User: The target is an AraC-type DNA-binding protein from Paraburkholderia, with this sequence: MSFFGGTSNRKLSTMKFMSDLAQAASAANAAAMNASCVRTGGTRALNGLRTRAGVELAIAQIHASPASDLSVAALAARACLSMWRFTVIFKGLTGESPHRYVTRVRVGHAQHLLRQGVTPVDAAQASGFYDQSHLSRSMKASCGMSPKQFQQHHTGDTSALFSSLSSASYT

The starting design is a 77-residue minibinder: SKELEDALEEAGEELSRLLNRERGASSRFEEAYDEDDEKEAKKAEKEVNELAIKFAPVYRKALRLMKMIEEEALASA

Modelled complex:
């Protein structure tokens, strides 16, 4: 049994536990907000304005914080909407389901990091994917390439630029 | 005390299990909605709501336990 292997496994379990506890606090807050929104209600005109504004704020959050909790359950709760109504309105505003929209934004963010030379593991974490495997599946579905394949196509482009600049000799 | 720390760990494990189930149900809702499977989508939404309701009292228990452990530590100082 490797000391490093055993220690890494315990540390990873502890980190997941702490991450789950932090997300648990967020889920409890979302549940409390959802129950409050249902009880207070409002006029149809005011509810319509809040409904649209709530979904528009969710769209802004997706772009501002792609690594945050962007599940439909969390987004809908923050907007004070059922998951059904949130999804209908979201699709009306953006043309696609929340899941597809979020995945597209996260993949774009990860691709940006990969072009900069960030490792697939780090790009996945920074873009809100659970791990590199999750990023890989999403990238293959989106653009047909794994993170490694994507870097190979774009690392070559960066090298060609540097080579071109270096070969421009000047005395 | 060890008893309070063990209770907090157990509550944390239950919170983690409830959260994992909620994430799974949210994902099933999204898939069912995209496939126009209204029956499965409504079932998944109901499950998300039920798990959120179960979550709150376990979360409050964990908060009470953390406060009790902190108070024990201060009383020992």
């Amino acid at each position: 049994m490797s000391f490093f292997g055993g220690t890494s496994n315990r540390k990873l379990s502890t980190m997941k536990f702490m991450s789950d506890l932090a997300q648990a606090a967020s889920a409890a807050n979302a549940a409390a907000m959802n129950a409050s929104c249902v009880r207070t209600g409002g006029t149809r005109a005011l509810n319509g304005l809040r409904t649209r504004a709530g979904v528009e704020l969710a769209i802004a959050q997706i772009h501002a914080s792609p690594a945050s909790d962007l599940s439909v359950a969390a987004l809908a709760a923050r907007a004070c909407l059922s998951m059904w109504r949130f999804t209908v309105i979201f699709k009306g505003l953006t043309g696609e389901s929340p899941h597809r929209y979020v995945t597209r934004v996260r993949v774009g963010h990860a691709q940006h990091l990969l072009r900069q030379g960030v490792t697939p593991v780090d790009a996945a974490q920074a873009s809100g994917f659970y791990d590199q495997s999750h990023l890989s599946r999403s990238m293959k579905a989106s653009c047909g390439m794994s993170p490694k394949q994507f870097q190979q196509h774009h690392t070559g482009d960066t090298s060609a630029l540097f080579s071109s600049l270096s070969s421009a000799s000047y005395t | 005390s060890k008893e309070l720390e063990d209770a907090l760990e157990e509550a944390g494990e239950e919170l983690s299990r409830l959260l994992n189930r909620e994430r799974g149900a949210s994902s099933r809702f999204e898939e069912a909605y995209d496939e126009d499977d209204e029956k499965e989508a409504k079932k998944a939404e109901k499950e998300v709501n039920e798990l959120a309701i179960k979550f709150a009292p376990v979360y409050r228990k964990a908060l009470r336990l953390m406060k009790m452990i902190e108070e024990e530590a201060l009383a020992s100082a």

Where does it sit on the target?

Model: Its two helices lie across a mostly helical site that includes the target's Asp20 to Ala25 stretch, Met83, Trp84 and the area around His99. All structures here are computed, and every statement about binding comes from prediction rather than measurement.

User: The first step puts arginine in place of both Lys42 and Glu45 in the binder. What happens?

Model: Lys42 rests against target Trp84, while Glu45 hydrogen-bonds to Trp84 and the Met83 backbone. The result is a predicted loss against the baseline, meaning the best design so far. No reliable pose emerges. Arginine probably cannot replace glutamate as a hydrogen-bond acceptor, though either mutation could be responsible.

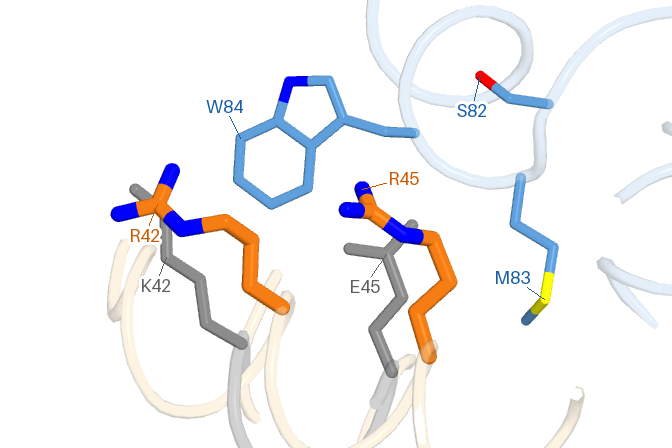
Arginine in place of Lys42 and Glu45 near target Ser82, Met83 and Trp84, with old side chains gray, new ones orange and target residues blue. Only one of the repeated predictions is pictured each time, with dashes for its possible hydrogen bonds; only those that persist from model to model count as bonds in the text.

User: What about histidine in place of Arg23, with isoleucine in place of Phe55?

Model: Arg23 hydrogen-bonds to target Gln23, and Phe55 lies against target Ala24. Together the mutations bring a predicted gain and become the baseline. His23 contacts and hydrogen-bonds to target Tyr130, and Ile55 covers target Ala24 and Ala27. Binder Leu15 and Ala56 also meet target Ala24 and Ala28, respectively. A smaller hydrophobic side chain may let the helices settle closer, but this step cannot divide the credit.

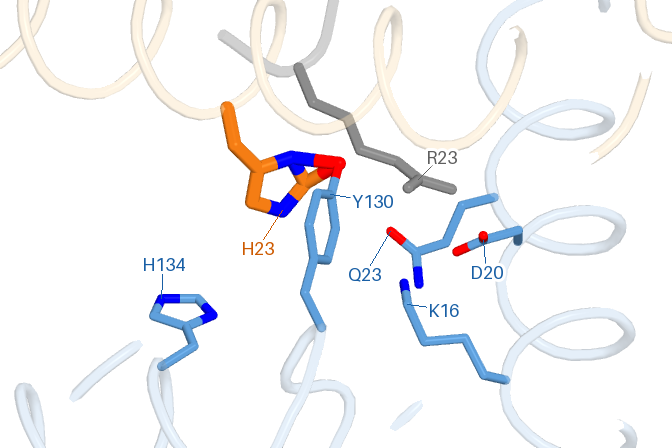
Histidine in place of Arg23, near target Asp20, Gln23 and Tyr130.

User: And lysine in place of Ile55?

Model: Ile55 sits on target Ala24 and Ala27, and replacing it gives a predicted loss. Lysine only grazes Ala27. Binder Ser16 gains a hydrogen bond to target Asp20, but binder Ala56 and Met66 part from target Ala28 and Phe17. The alanine-rich surface probably offers a charge little compensation for leaving water.

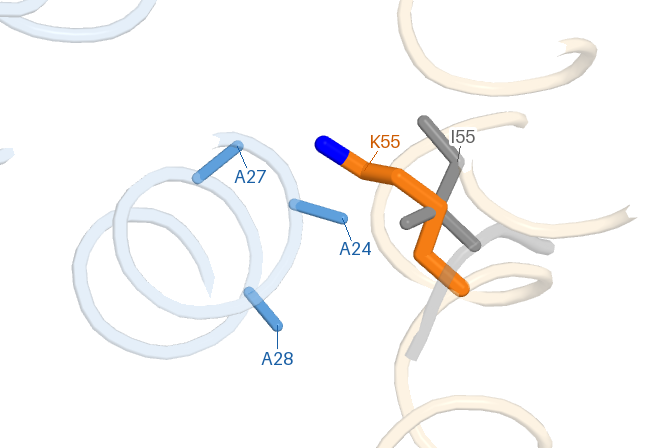
Lysine in place of Ile55, beside target Ala24, Ala27 and Ala28.

User: How does aspartate in place of Leu19 fare?

Model: Leu19 nestles against target Asp20, Gln23 and Tyr130, and its backbone hydrogen-bonds to Tyr130. The predicted loss is large, and the binder has no dependable placement. Aspartate removes nonpolar surface and may also repel Asp20.

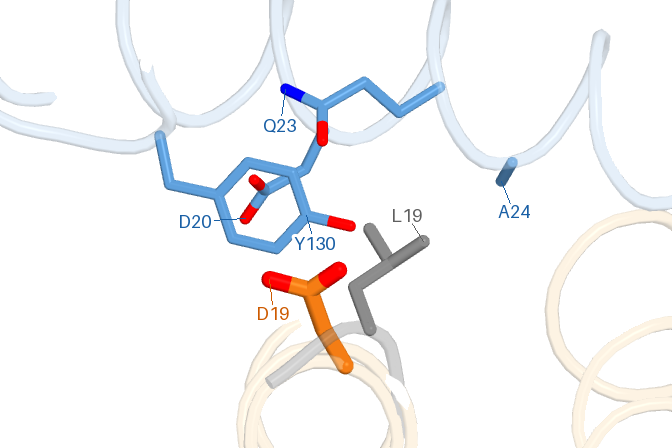
Aspartate in place of Leu19, laid onto the earlier pose near target Asp20, Gln23 and Tyr130.

User: What about phenylalanine in place of Leu19?

Model: The same contacts with target Asp20, Gln23 and Tyr130 are involved. This too is a large predicted loss, with the pose uncertain. Being hydrophobic seems insufficient here, perhaps because a rigid ring fits poorly where branched leucine sits.

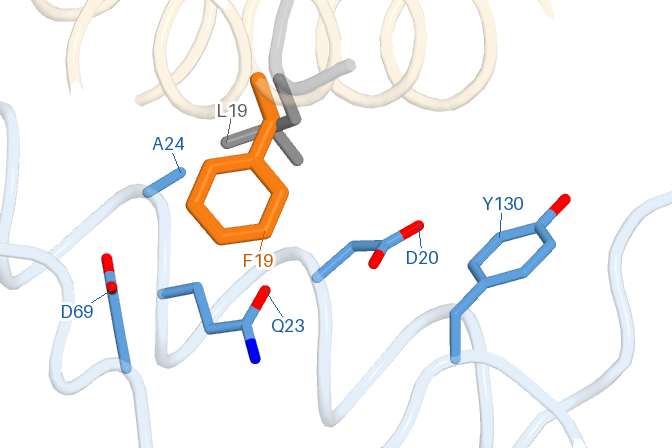
Phenylalanine in place of Leu19, near target Asp20, Gln23, Ala24 and Tyr130.

User: What does tyrosine in place of His23 do?

Model: His23 touches target Tyr130 and hydrogen-bonds to it. Predicted binding is essentially unchanged, so the baseline keeps histidine. Tyrosine finds no lasting contact, which suggests that histidine's link to Tyr130 contributes little.

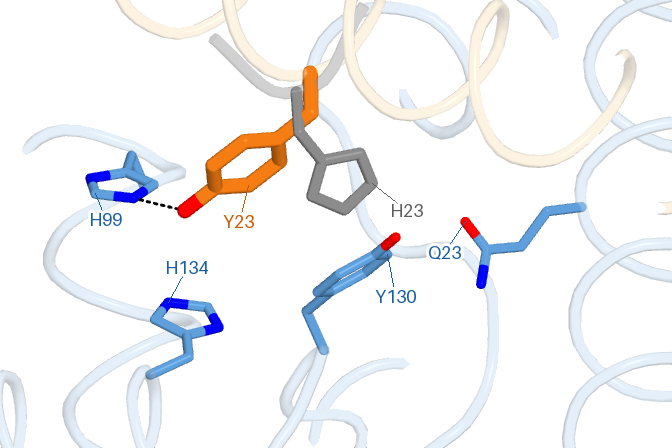
Tyrosine in place of His23, near target Gln23, Tyr130 and His134.

User: And leucine in place of Gly12, with alanine in place of Leu19?

Model: Gly12 only brushes target Phe17 and Asp20, while Leu19 lies against target Asp20, Gln23 and Tyr130. A large predicted loss follows, without a trustworthy pose. Alanine may be too short to fill leucine's space, consistent with the other mutations there, but added bulk at position 12 could also interfere.

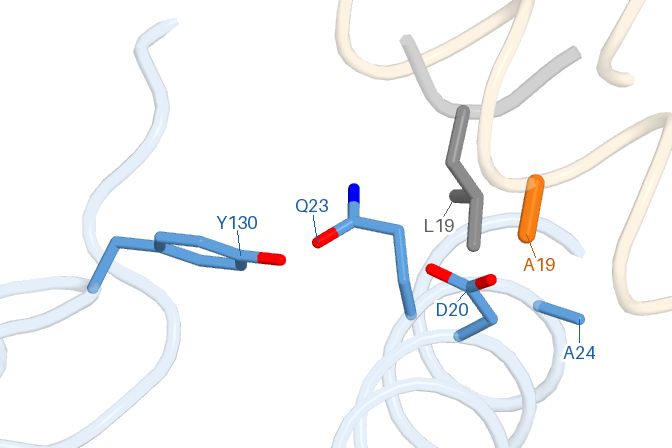
Alanine in place of Leu19, near target Asp20, Gln23, Ala24 and Tyr130.

User: What happens with tryptophan in place of Ser26?

Model: In the baseline, Ser26 makes only glancing contact with target Val72 and Met83. The mutation produces a predicted loss. Tryptophan does press against both, but binder Glu30 loses its packing and hydrogen bond with target His99. The large ring may gain its contacts by displacing a neighbouring part of the interface.

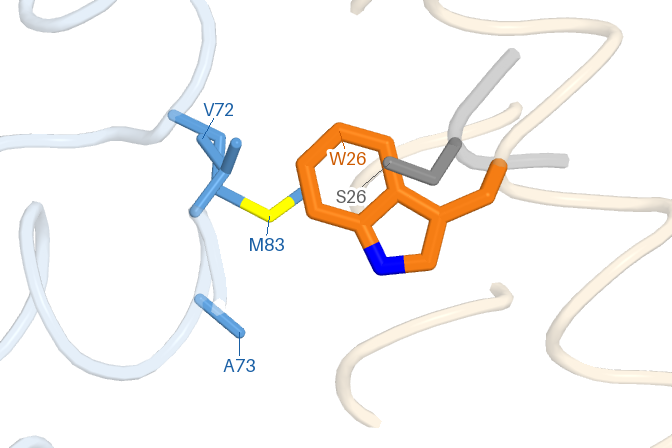
Tryptophan in place of Ser26, beside target Val72, Ala73 and Met83.

User: And glycine in place of Phe29?

Model: Phe29 leans on target Met83 and Trp84. Here the predicted loss is large, and no convincing pose remains. Glycine removes the ring from this hydrophobic patch and tends to destabilize helices, so both effects may contribute.

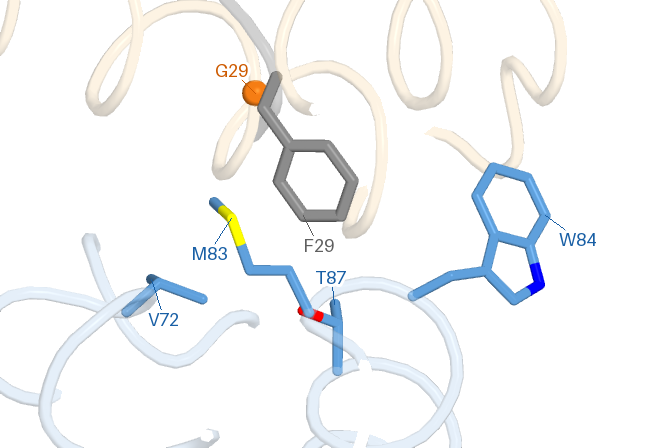
Glycine in place of Phe29, laid onto the earlier pose near target Met83, Trp84 and Thr87.

User: How about arginine in place of His23?

Model: His23 packs and hydrogen-bonds with target Tyr130. Restoring arginine yields a predicted gain and is carried forward. Arg23 hydrogen-bonds to target Gln23, possibly helped by its longer reach. Binder Glu45 gains a hydrogen bond to the target's Trp84 backbone, while binder Asp34 loses a salt bridge with target Lys91. The baseline now differs from the start only by Ile55, so isoleucine appears to explain the earlier paired gain.

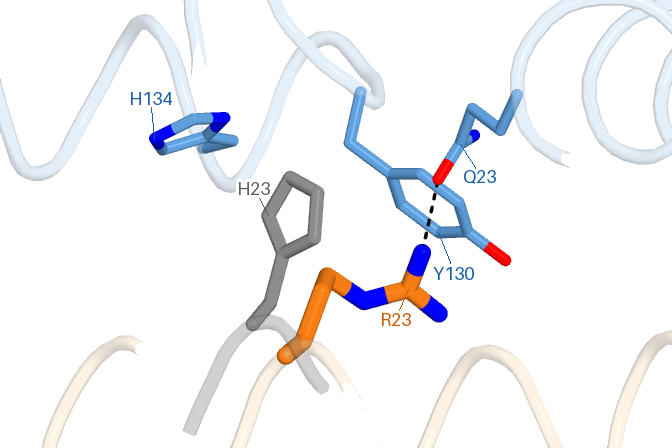
Arginine in place of His23, near target Gln23, Tyr130 and His134.

User: What comes of phenylalanine in place of Tyr59?

Model: Tyr59 lies across target Leu21, Ala24 and Ala25. Removing its hydroxyl leads to a predicted loss. Phenylalanine keeps those partners and also reaches target Ala28, so the contacts do not explain the result.

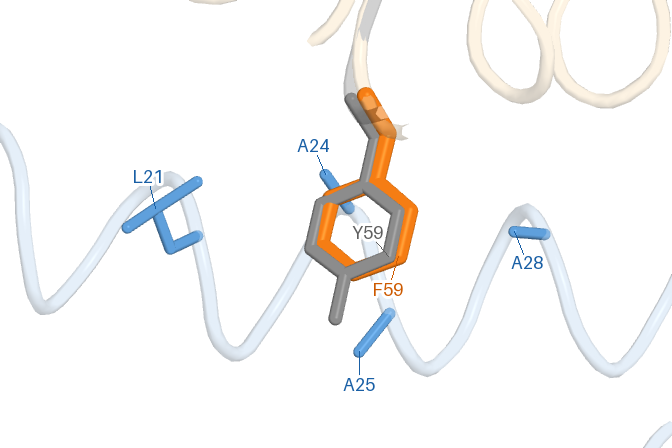
Phenylalanine in place of Tyr59, beside target Leu21, Ala24, Ala25 and Ala28.

User: And alanine in place of Val48?

Model: Val48 sits against target Met83. This step is a predicted loss. Alanine just skims target Ala73 and Met83, so valine's extra methyl groups probably provide useful cover for the methionine.

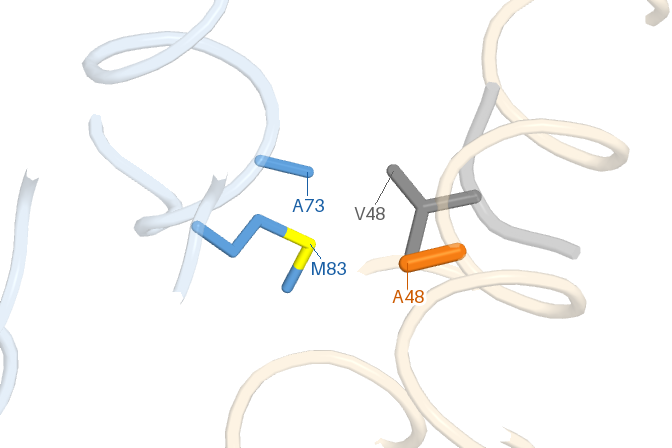
Alanine in place of Val48, near target Ala73 and Met83.

User: What does lysine in place of Glu45 do?

Model: Glu45 contacts target Ser82 and Met83 and hydrogen-bonds to the backbone of Met83 and Trp84. Reversing the charge causes a large predicted loss. Lysine retains only a faint contact with Ser82. A carboxylate can accept hydrogen bonds from backbone NH groups and lysine cannot, which likely explains this and fits the earlier result with arginine.

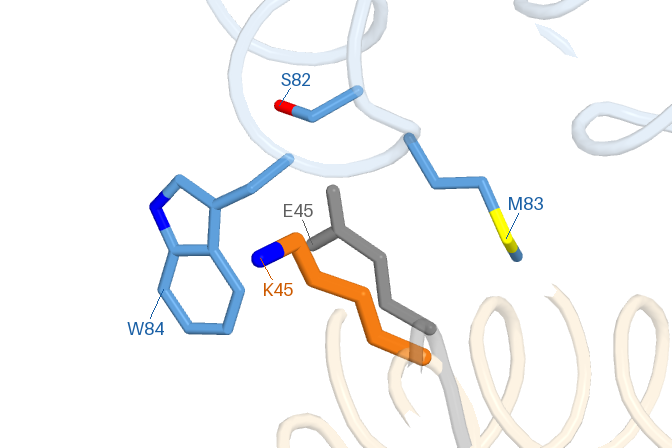
Lysine in place of Glu45, near target Ser82, Met83 and Trp84.

User: What about threonine in place of Glu30, with phenylalanine in place of Tyr59?

Model: Glu30 touches target Val72 and His99, and Tyr59 covers target Leu21, Ala24 and Ala25. The pair comes out as a predicted loss. Thr30 keeps only His99, while Phe59 retains tyrosine's partners. Since Phe59 is unfavorable alone, it may account for the loss, leaving threonine's effect unclear.

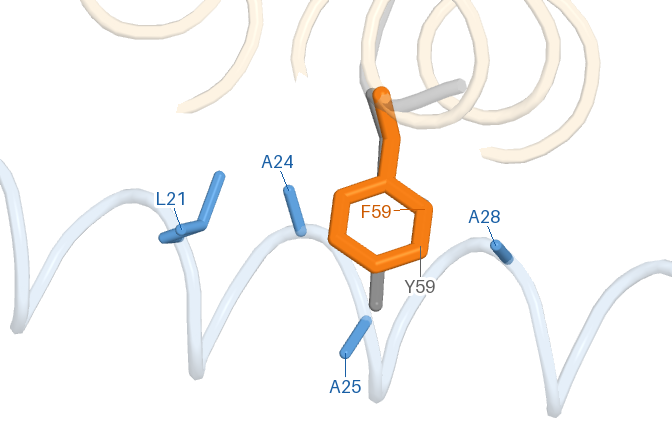
Phenylalanine in place of Tyr59, near target Leu21, Ala24, Ala25 and Ala28.

User: And asparagine in place of Glu30?

Model: Glu30 again starts against target Val72 and His99. The mutation gives a predicted gain and joins the baseline. Asn30 both touches His99 and hydrogen-bonds to it. Binder Arg23 now rests on target Tyr130, and binder Tyr33 reaches target Lys91 and Ser97. The shorter, neutral amide may suit His99 while letting nearby side chains settle closer.

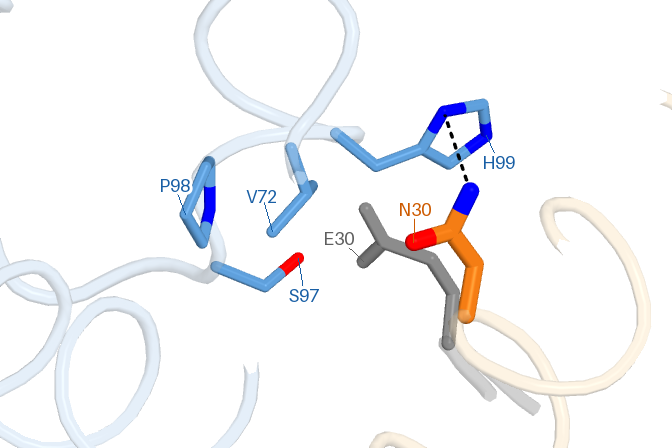
Asparagine in place of Glu30, near target Val72, Ser97 and His99.

User: Which design is best overall?

Model: The one with isoleucine in place of Phe55 and asparagine in place of Glu30. It shows a large predicted gain over the start, and its interface is modelled with confidence. Its sequence is: SKELEDALEEAGEELSRLLNRERGASSRFNEAYDEDDEKEAKKAEKEVNELAIKIAPVYRKALRLMKMIEEEALASA

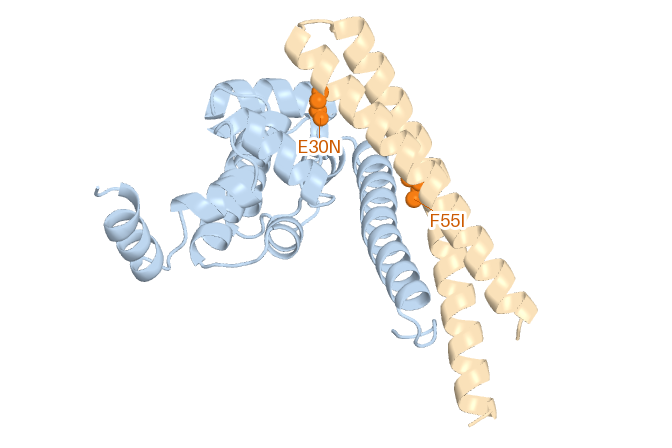
The whole final complex, with the target pale blue, the binder pale orange and the side chains that differ from the start as orange spheres.

User: What does this target want from a binder?

Model: The predictions favor nonpolar side chains sized to fit the target's alanine-rich helix. That means binder Leu19 against target Asp20 and Gln23, and compact Ile55 over target Ala24 and Ala27. Nearby, binder position 59 does better with tyrosine than phenylalanine, for unclear reasons.

Around target Met83 and Trp84, they favor an aromatic ring at binder position 29, valine's bulk at 48, and glutamate at 45 to accept backbone hydrogen bonds. Among the other polar contacts, they prefer binder Arg23 reaching target Gln23 and binder Asn30 pairing with target His99.

They disfavor replacing the binder's Leu19, putting positive charge at 45 or 55, trimming 29 or 48, and adding a bulky ring at 26, even though that ring makes contacts of its own.